User: The target is Coil containing protein, from unclassified Caudoviricetes.

Target sequence: MITRVSVEFKQGVKVLKKGVSTLEKLESALCKIMCEEKALIYRESLQNGNTLSGIVVDSERRIKLTVKPLHN

Starting nanobody, numbered sequentially along the chain: DVQLVESGGGSVQAGGSLRLSCAASGKTSSISVMGWFRQAPGKEREGVAAGSVDSGDTYYADSVKGRFTVSLDNAENTVYLQMNSLKPEDTALYYCAADNFGFEDWTIPENYDYWGQGTQVTVSS

Folding the sequences together gives this model.
């Protein structure tokens, strides 16, 4: 059961922020920037152990979000 | 695209109370966490208290538990810090911070994208 994730936000090669979070907090944040259906698909893929990456646009910045499931 | 404005700082005697406010404006719908940091002269900026916008969970530094209360008003995009039983050791510049993502360790300043200018709190004996 995956409950925790490692999350990294990058702009180009620069790491802007990173750390550990929960799947619950990740899903809540993703629902604010994408539709609920897409956020649920991301949650299910992380539960299967997959690392996910995507581009998030923040203001005019293109931010690469990388999420890696953490095993308990 | 998010602006934070603090208010409510000032000088009080030890044992007194102050209430800090921080209003967020701009693209506030993306905010997931809001909180308070402080920095005294010669010391590192430290986390004081924070709240999750979505869950309503609150977090406190051990040094302020039982004396400080953070609360969020999501309708006003405002976070408050009620500071009671103030001590001279609480003297610091208090900063409001916000981010679009909630990390487990809420105390890391580098993980917050938005910051206010700070408001001074001075507690005299």
């Amino acid at each position: 059961m995956i409950t925790r994730v490692s999350v990294e936000f990058k702009q180009g090669v620069k790491v802007l922020k990173k750390g550990v979070s929960t799947l619950e907090k990740l899903e809540s944040a993703l629902c604010k920037i994408m539709c609920e259906e897409k956020a649920l698909i991301y949650r299910e893929s992380l539960q299967n152990g997959n690392t996910l990456s995507g581009i998030v646009v923040d203001s005019e910045r293109r931010i690469k979000l990388t999420v890696k499931p953490l095993h308990n | 695209d998010v602006q934070l404005v603090e208010s409510g700082g000032g000088s009080v005697q030890a044992g007194g109370s102050l209430r800090l406010s921080c209003a967020a404006s701009g693209k506030t719908s993306s905010i997931s966490v809001m909180g308070w940091f402080r920095q005294a002269p010669g010391k590192e900026r430290e986390g004081v208290a924070a709240g999750s916008v979505d869950s309503g969970d609150t977090y406190y530094a051990d040094s302020v538990k039982g004396r400080f209360t953070v609360s969020l008003d999501n309708a006003e995009n405002t976070v408050y810090l009620q500071m009671n039983s103030l001590k001279p050791e609480d003297t610091a510049l208090y900063y409001c911070a916000a981010d679009n993502f909630g990390f487990e360790d809420w105390t890391i300043p580098e993980n917050y994208d938005y910051w206010g200018q700070g408001t001074q709190v001075t507690v005299s004996s």

Expert: All structures and binding effects discussed here are computed estimates that have not been tested by experiment.

User: In the binder's CDR3, F103 rests against the target's F9, K17, K18 and G19. Give me a call on F103L: keep, cut, or indifferent?

Expert: Cut; predicted binding worsens sharply. No reliable bound arrangement emerges. Leucine is still hydrophobic, so the broad, flat ring may be what this surface needs. The starting design remains the current lead.

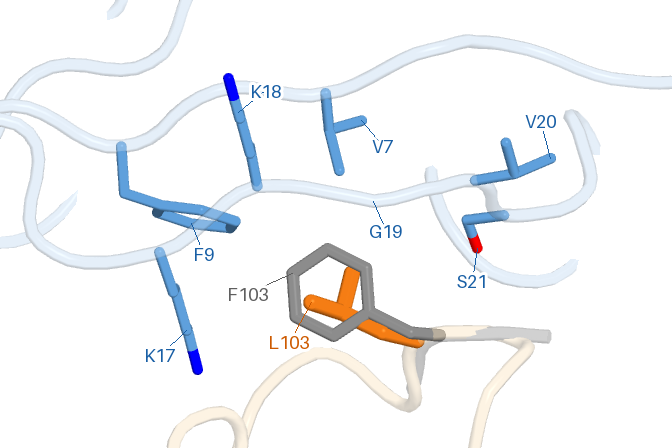
F103L is shown with the old side chain in gray, the new one in orange and target residues, including F9 and K17 to G19, in blue. Throughout, dashed lines are the polar contacts of just the one model drawn; some don't hold up in repeat predictions, and the text doesn't count them.

User: The binder's D99, also in CDR3, lies against target K17 and forms a salt bridge with it. Is D99Y predicted to strengthen or weaken binding?

Expert: Predicted to weaken it greatly, so the change is dropped. Y99 makes no lasting contact with the target. The binder's F103 now reaches target V7, but that apparently cannot offset losing the charge pair.

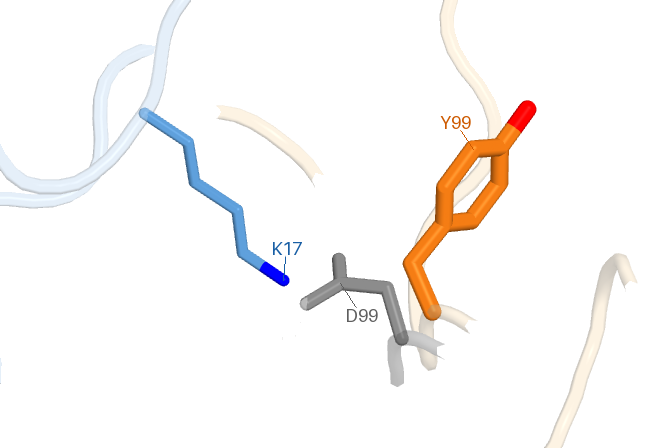
D99Y is shown beside target K17.

User: Back to the binder's F103, on target F9 and K17 to G19. What's the likely effect of F103S?

Expert: Likely a large loss in binding, so F103 stays. The nanobody cannot be placed with confidence, plausibly because a small, polar serine leaves the ring's space unfilled.

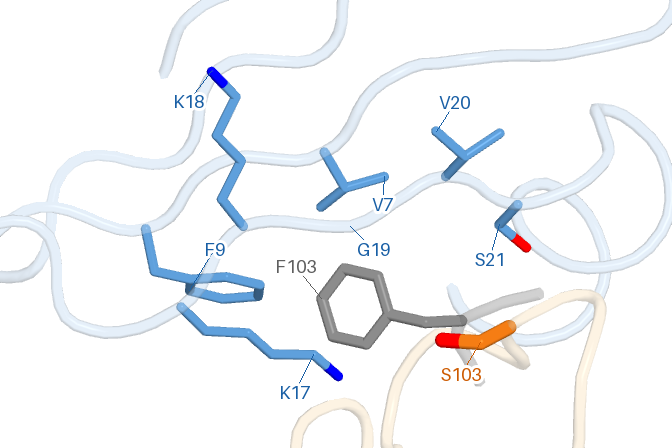
F103S is shown with target V7, F9 and K17 to S21.

User: F101 in the binder's CDR3 nestles among target V7, F9, S21, L26 and A29. Should F101W be avoided?

Expert: No, it boosts predicted binding, and this design becomes the current lead. W101 touches target F9, L26, A29 and L30 and makes a backbone hydrogen bond to S21. The larger ring may fill more of the hydrophobic space between strands and helix. The gain comes even though binder I31 and D54 lose their links to target K32, and D54 its hydrogen bond to S28.

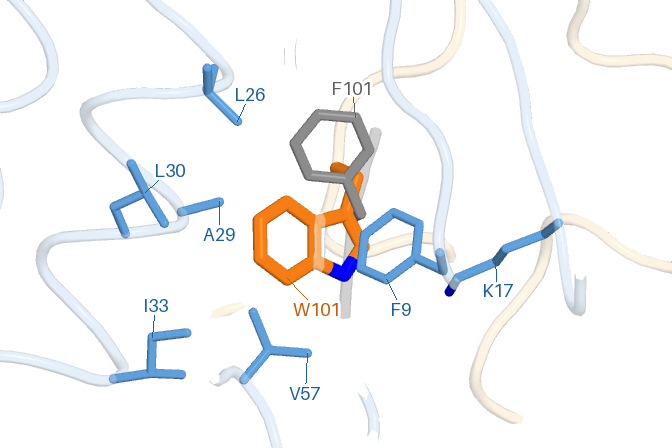
F101W is shown among target residues including F9, L26, A29 and L30.

User: In the binder's CDR3, E104 pairs with target R4 and meets V20 through packing and a backbone-to-backbone hydrogen bond. Binder N111 hydrogen-bonds to target K18's backbone, and binder D113 pairs with target K17. Is binding lost with E104L/N111T/D113M?

Expert: Yes, predicted binding declines steeply, and none of these changes is kept. The model finds no dependable complex. Removing two salt bridges is a plausible cause, though no single change can be blamed.

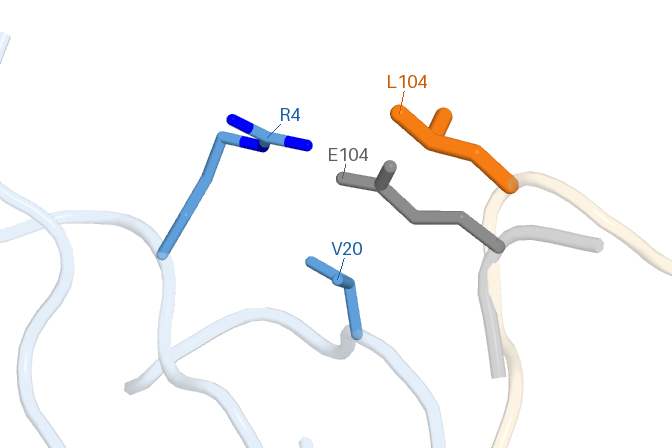
E104L is overlaid on the earlier design's pose, beside target R4 and V20.

User: Binder F103 still covers target F9 and K17 to G19. Your call on F103N: keep, cut, or indifferent?

Expert: Cut; computed binding is far worse, with no convincing placement on the target. A polar amide probably cannot reproduce the ring's nonpolar packing.

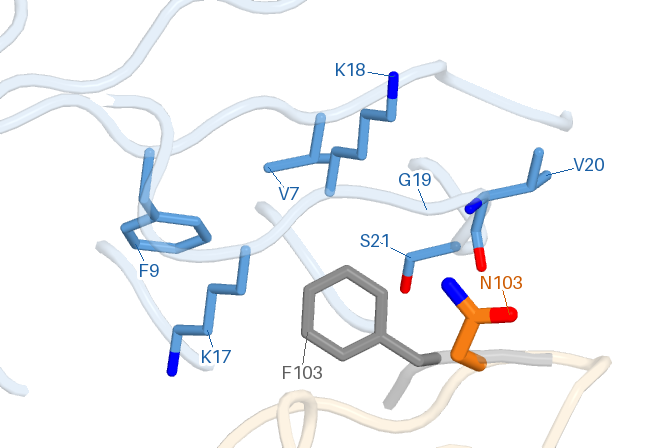
F103N is overlaid on the earlier design's pose, with target V7, F9 and K17 to S21.

User: S32 in the binder's CDR1 only grazes target K25. Is S32D predicted to strengthen or weaken binding?

Expert: Predicted to weaken it, so the current lead stands. D32 settles against K25 and forms a salt bridge, so the contacts do not explain the loss. An added charge pair is no guarantee of a better design.

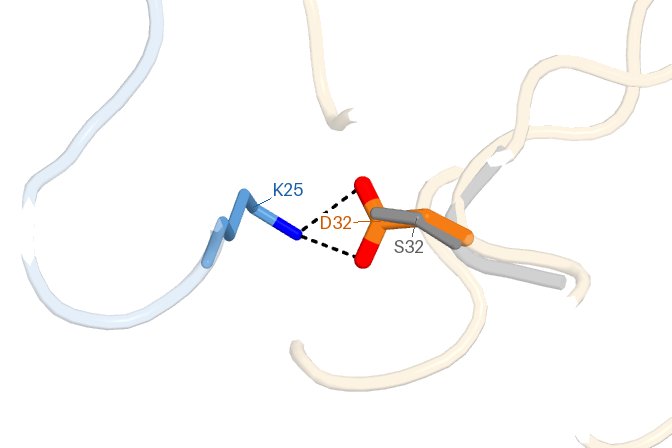
S32D is shown next to target K25.

User: G102 in the binder's CDR3 makes a backbone hydrogen bond to target S21. What's the likely effect of G102M?

Expert: Likely a gain in binding, making F101W/G102M the current lead. M102 keeps that bond and lays its side chain against target K25, probably using the lysine's nonpolar stem. Binder I31, S32 and D54 also gain polar contacts with target K32, which may contribute, while binder W101 loses its bond to S21.

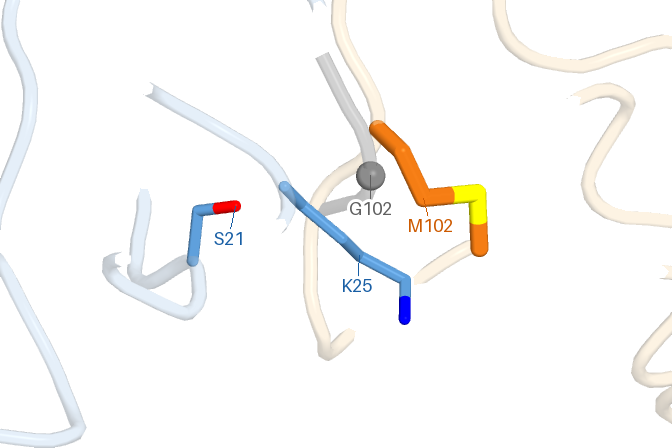
G102M is shown with target S21 and K25.

User: Binder D99 still forms its salt bridge with target K17. Should D99L be avoided?

Expert: Yes, modelled binding drops heavily, and no trustworthy complex results. Leucine is close to aspartate in size but uncharged. Together with the tyrosine result, this suggests that the negative charge matters, and D99 stays.

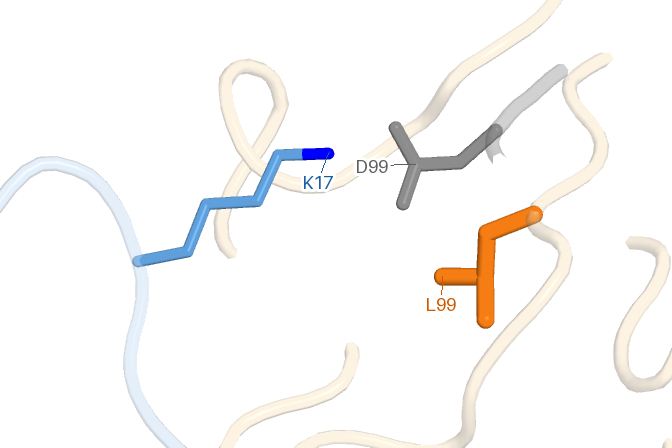
D99L is shown beside target K17.

User: I108 in the binder's CDR3 has no consistent contact with the target. Is binding lost with I108V?

Expert: No, it's predicted to be preserved. V108 does not engage the target either, so trimming one carbon probably matters little. The current lead keeps I108.

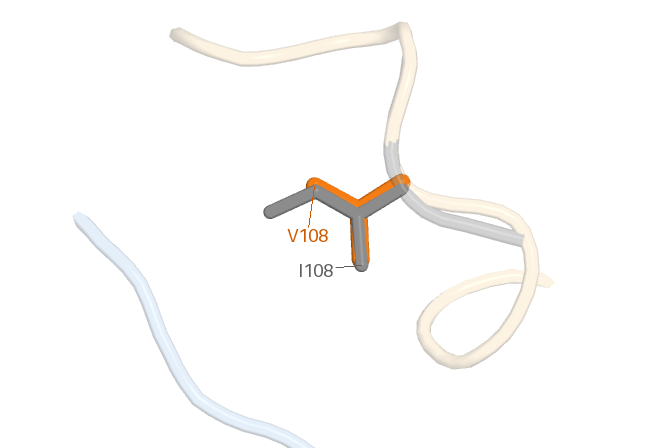
I108V is shown with no target residue near enough to draw.

User: Binder F103 now touches target V7 as well as F9 and K17 to G19. Give me a call on F103W: keep, cut, or indifferent?

Expert: Cut; expected binding worsens severely, and the nanobody's placement becomes uncertain. Being aromatic is apparently not enough. With smaller residues also faring poorly, this site seems to need phenylalanine's particular size and shape.

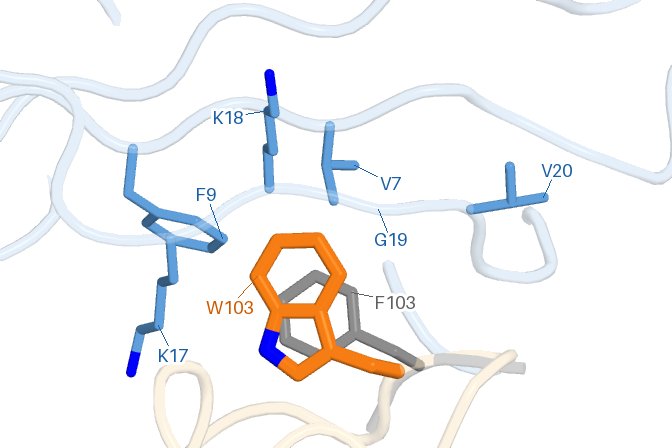
F103W is overlaid on the earlier design's pose, with target V7, F9 and K17 to V20.

User: In CDR1, binder I31 makes a backbone hydrogen bond to target K32. Binder F103 sits on the same strand patch, and binder D113 pairs with target K17. Is I31Q/F103A/D113E predicted to strengthen or weaken binding?

Expert: Predicted to weaken it greatly, so all three changes are discarded. There is no reliable complex to inspect. Losing the ring would fit the other F103 results, but this design does not separate the three effects.

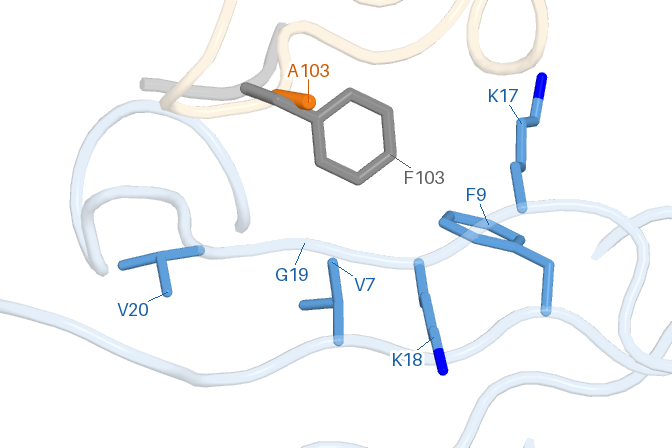
F103A is overlaid on the earlier design's pose, near target V7, F9 and K17 to V20.

User: Binder S32 now hydrogen-bonds to target K32, and S55 in CDR2 just brushes target K25. Binder W101 contacts target F9, L26, A29, L30, I33 and V57. What's the likely effect of S32Q/S55D/W101F?

Expert: Likely a gain in binding. This design, which retains M102, becomes the current lead. Q32 leans on target K25 and hydrogen-bonds to its backbone, while D55 forms a salt bridge with it. F101 returns to target V7, F9, S21, L26 and A29. Elsewhere, binder D99 regains packing against target K17, and binder F103 leaves target V7.

Surrounding K25 may drive the gain, but the changes come together, so this does not show that phenylalanine beats tryptophan at 101.

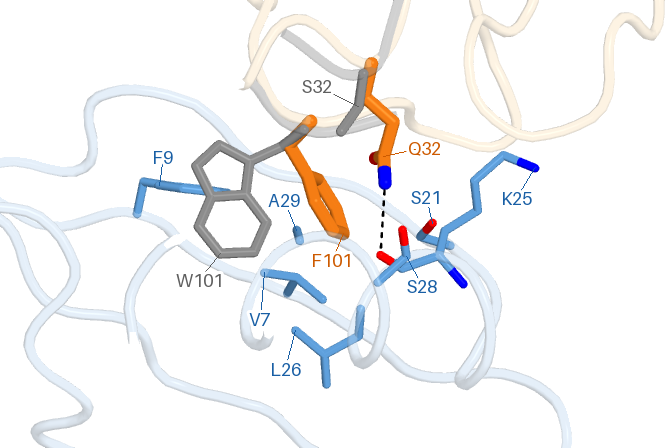
W101F and S32Q are shown with target residues including F9, K25, L26 and A29.

User: D54 in the binder's CDR2 hydrogen-bonds to target S28 and forms a salt bridge with target K32. Should D54Y be avoided?

Expert: Yes, predicted binding drops sharply, so D54 stays. Y54 lies against target E24, K25 and S28, but that packing seems a poor trade for the polar links. Binder D113 also ends up near target D58, a like charge.

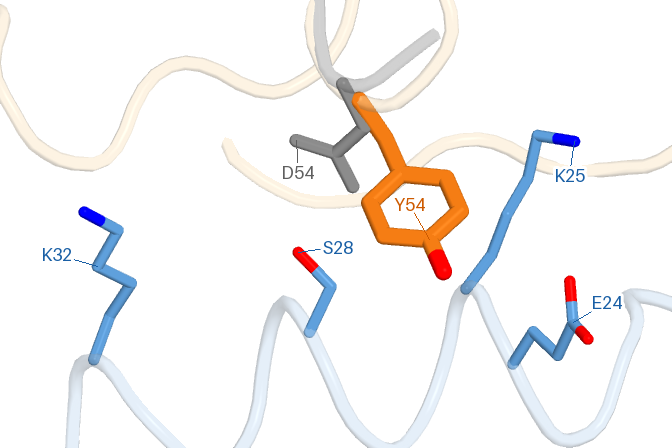
D54Y is shown with target E24, K25, S28 and K32.

User: S29 in the binder's CDR1 makes only glancing contact with target K32. Is binding lost with S29W?

Expert: No, it's preserved in the prediction. W29 still only skims K32, suggesting that the extra bulk finds little to grip. The current lead keeps S29.

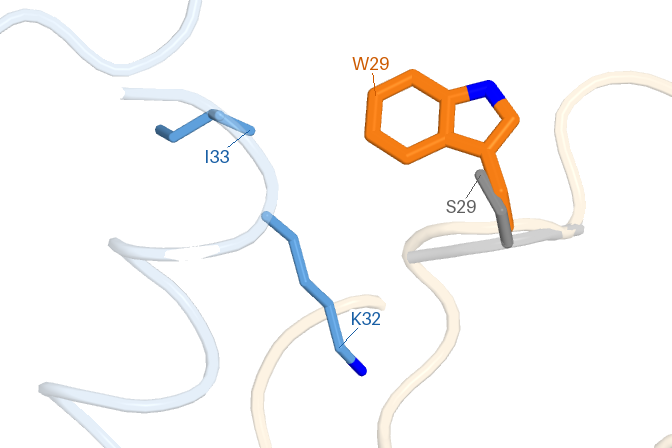
S29W is shown near target K32 and I33.

User: Binder N111 rests on target K17 and hydrogen-bonds to the backbone of K18. Your call on N111D: keep, cut, or indifferent?

Expert: Cut; computed binding is far worse. D111 hardly reaches either lysine, binder D99 loses its packing against K17, and binder D113 sits near the like-charged target D58. Asparagine's amide can donate a hydrogen bond and aspartate's carboxylate cannot, which may explain the loss despite the positive charges nearby.

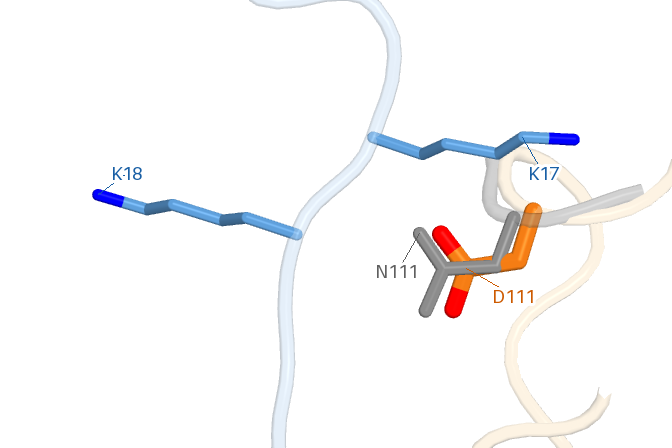
N111D is shown beside target K17 and K18.

User: Binder S29 skims target K32, binder F101 sits among target V7, F9, S21, L26 and A29, and binder N111 holds target K17 and K18. Is S29L/F101I/N111Y predicted to strengthen or weaken binding?

Expert: Predicted to weaken it greatly, so the current lead is unchanged. L29 remains marginal, and I101 touches only target F9. Y111 keeps the bond to target K18's backbone, adds a backbone hydrogen bond to K17 and lies against K18 and G19. Binder F103 trades target F9 for V7, while binder Q32 and D99 lose packing. The emptier space around 101 is a plausible cause, though no change is isolated.

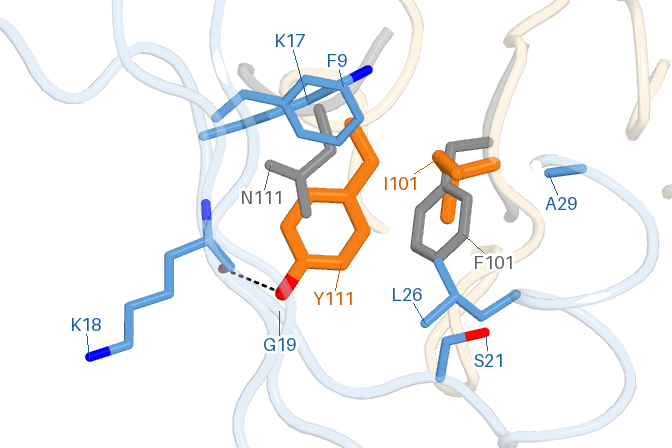
F101I and N111Y are shown with target residues including F9, K17, K18 and L26.

User: Which design is best overall, and what does this target want from a binder?

Expert: The best is S32Q/S55D/G102M, with position 101 back at phenylalanine. It is predicted to bind far better than the start, and its interface is modelled with confidence.

Final sequence: DVQLVESGGGSVQAGGSLRLSCAASGKTSSIQVMGWFRQAPGKEREGVAAGSVDDGDTYYADSVKGRFTVSLDNAENTVYLQMNSLKPEDTALYYCAADNFMFEDWTIPENYDYWGQGTQVTVSS

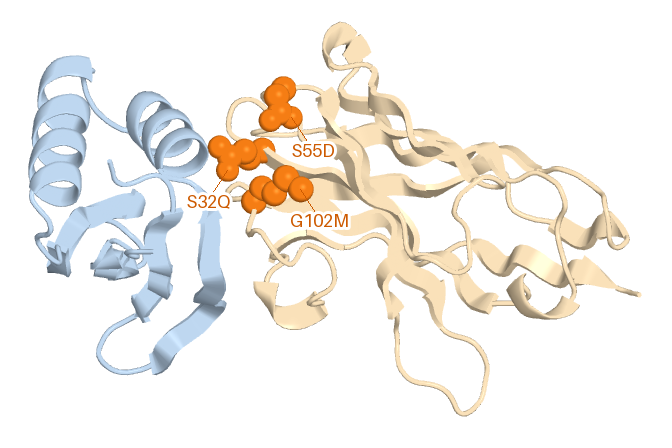
The whole complex is shown with the target in pale blue, the binder in pale orange and side chains that differ from the start as orange spheres.

The predictions favor an aromatic core in CDR3. Binder position 103 wants phenylalanine against target F9 and K17 to G19. Position 101 suits phenylalanine or tryptophan between the strands and helix, and methionine at 102 adds packing against target K25.

Around that core, they favor well-placed polar partners for the target's basic residues. Binder D99 pairs with target K17, binder D54 with target K32, and the neutral amide of binder N111 bonds to target K18's backbone. Binder E104 and D113 pair with target R4 and K17, and binder Q32 and D55 engage target K25, though support for these four comes only from combined changes.

The predictions argue against replacing F103, exchanging D54 or D99 for uncharged, greasier residues, and adding an acid merely because a lysine is near, as at binder positions 32 and 111. The single changes at the binder's peripheral positions 29 and 108 make little predicted difference.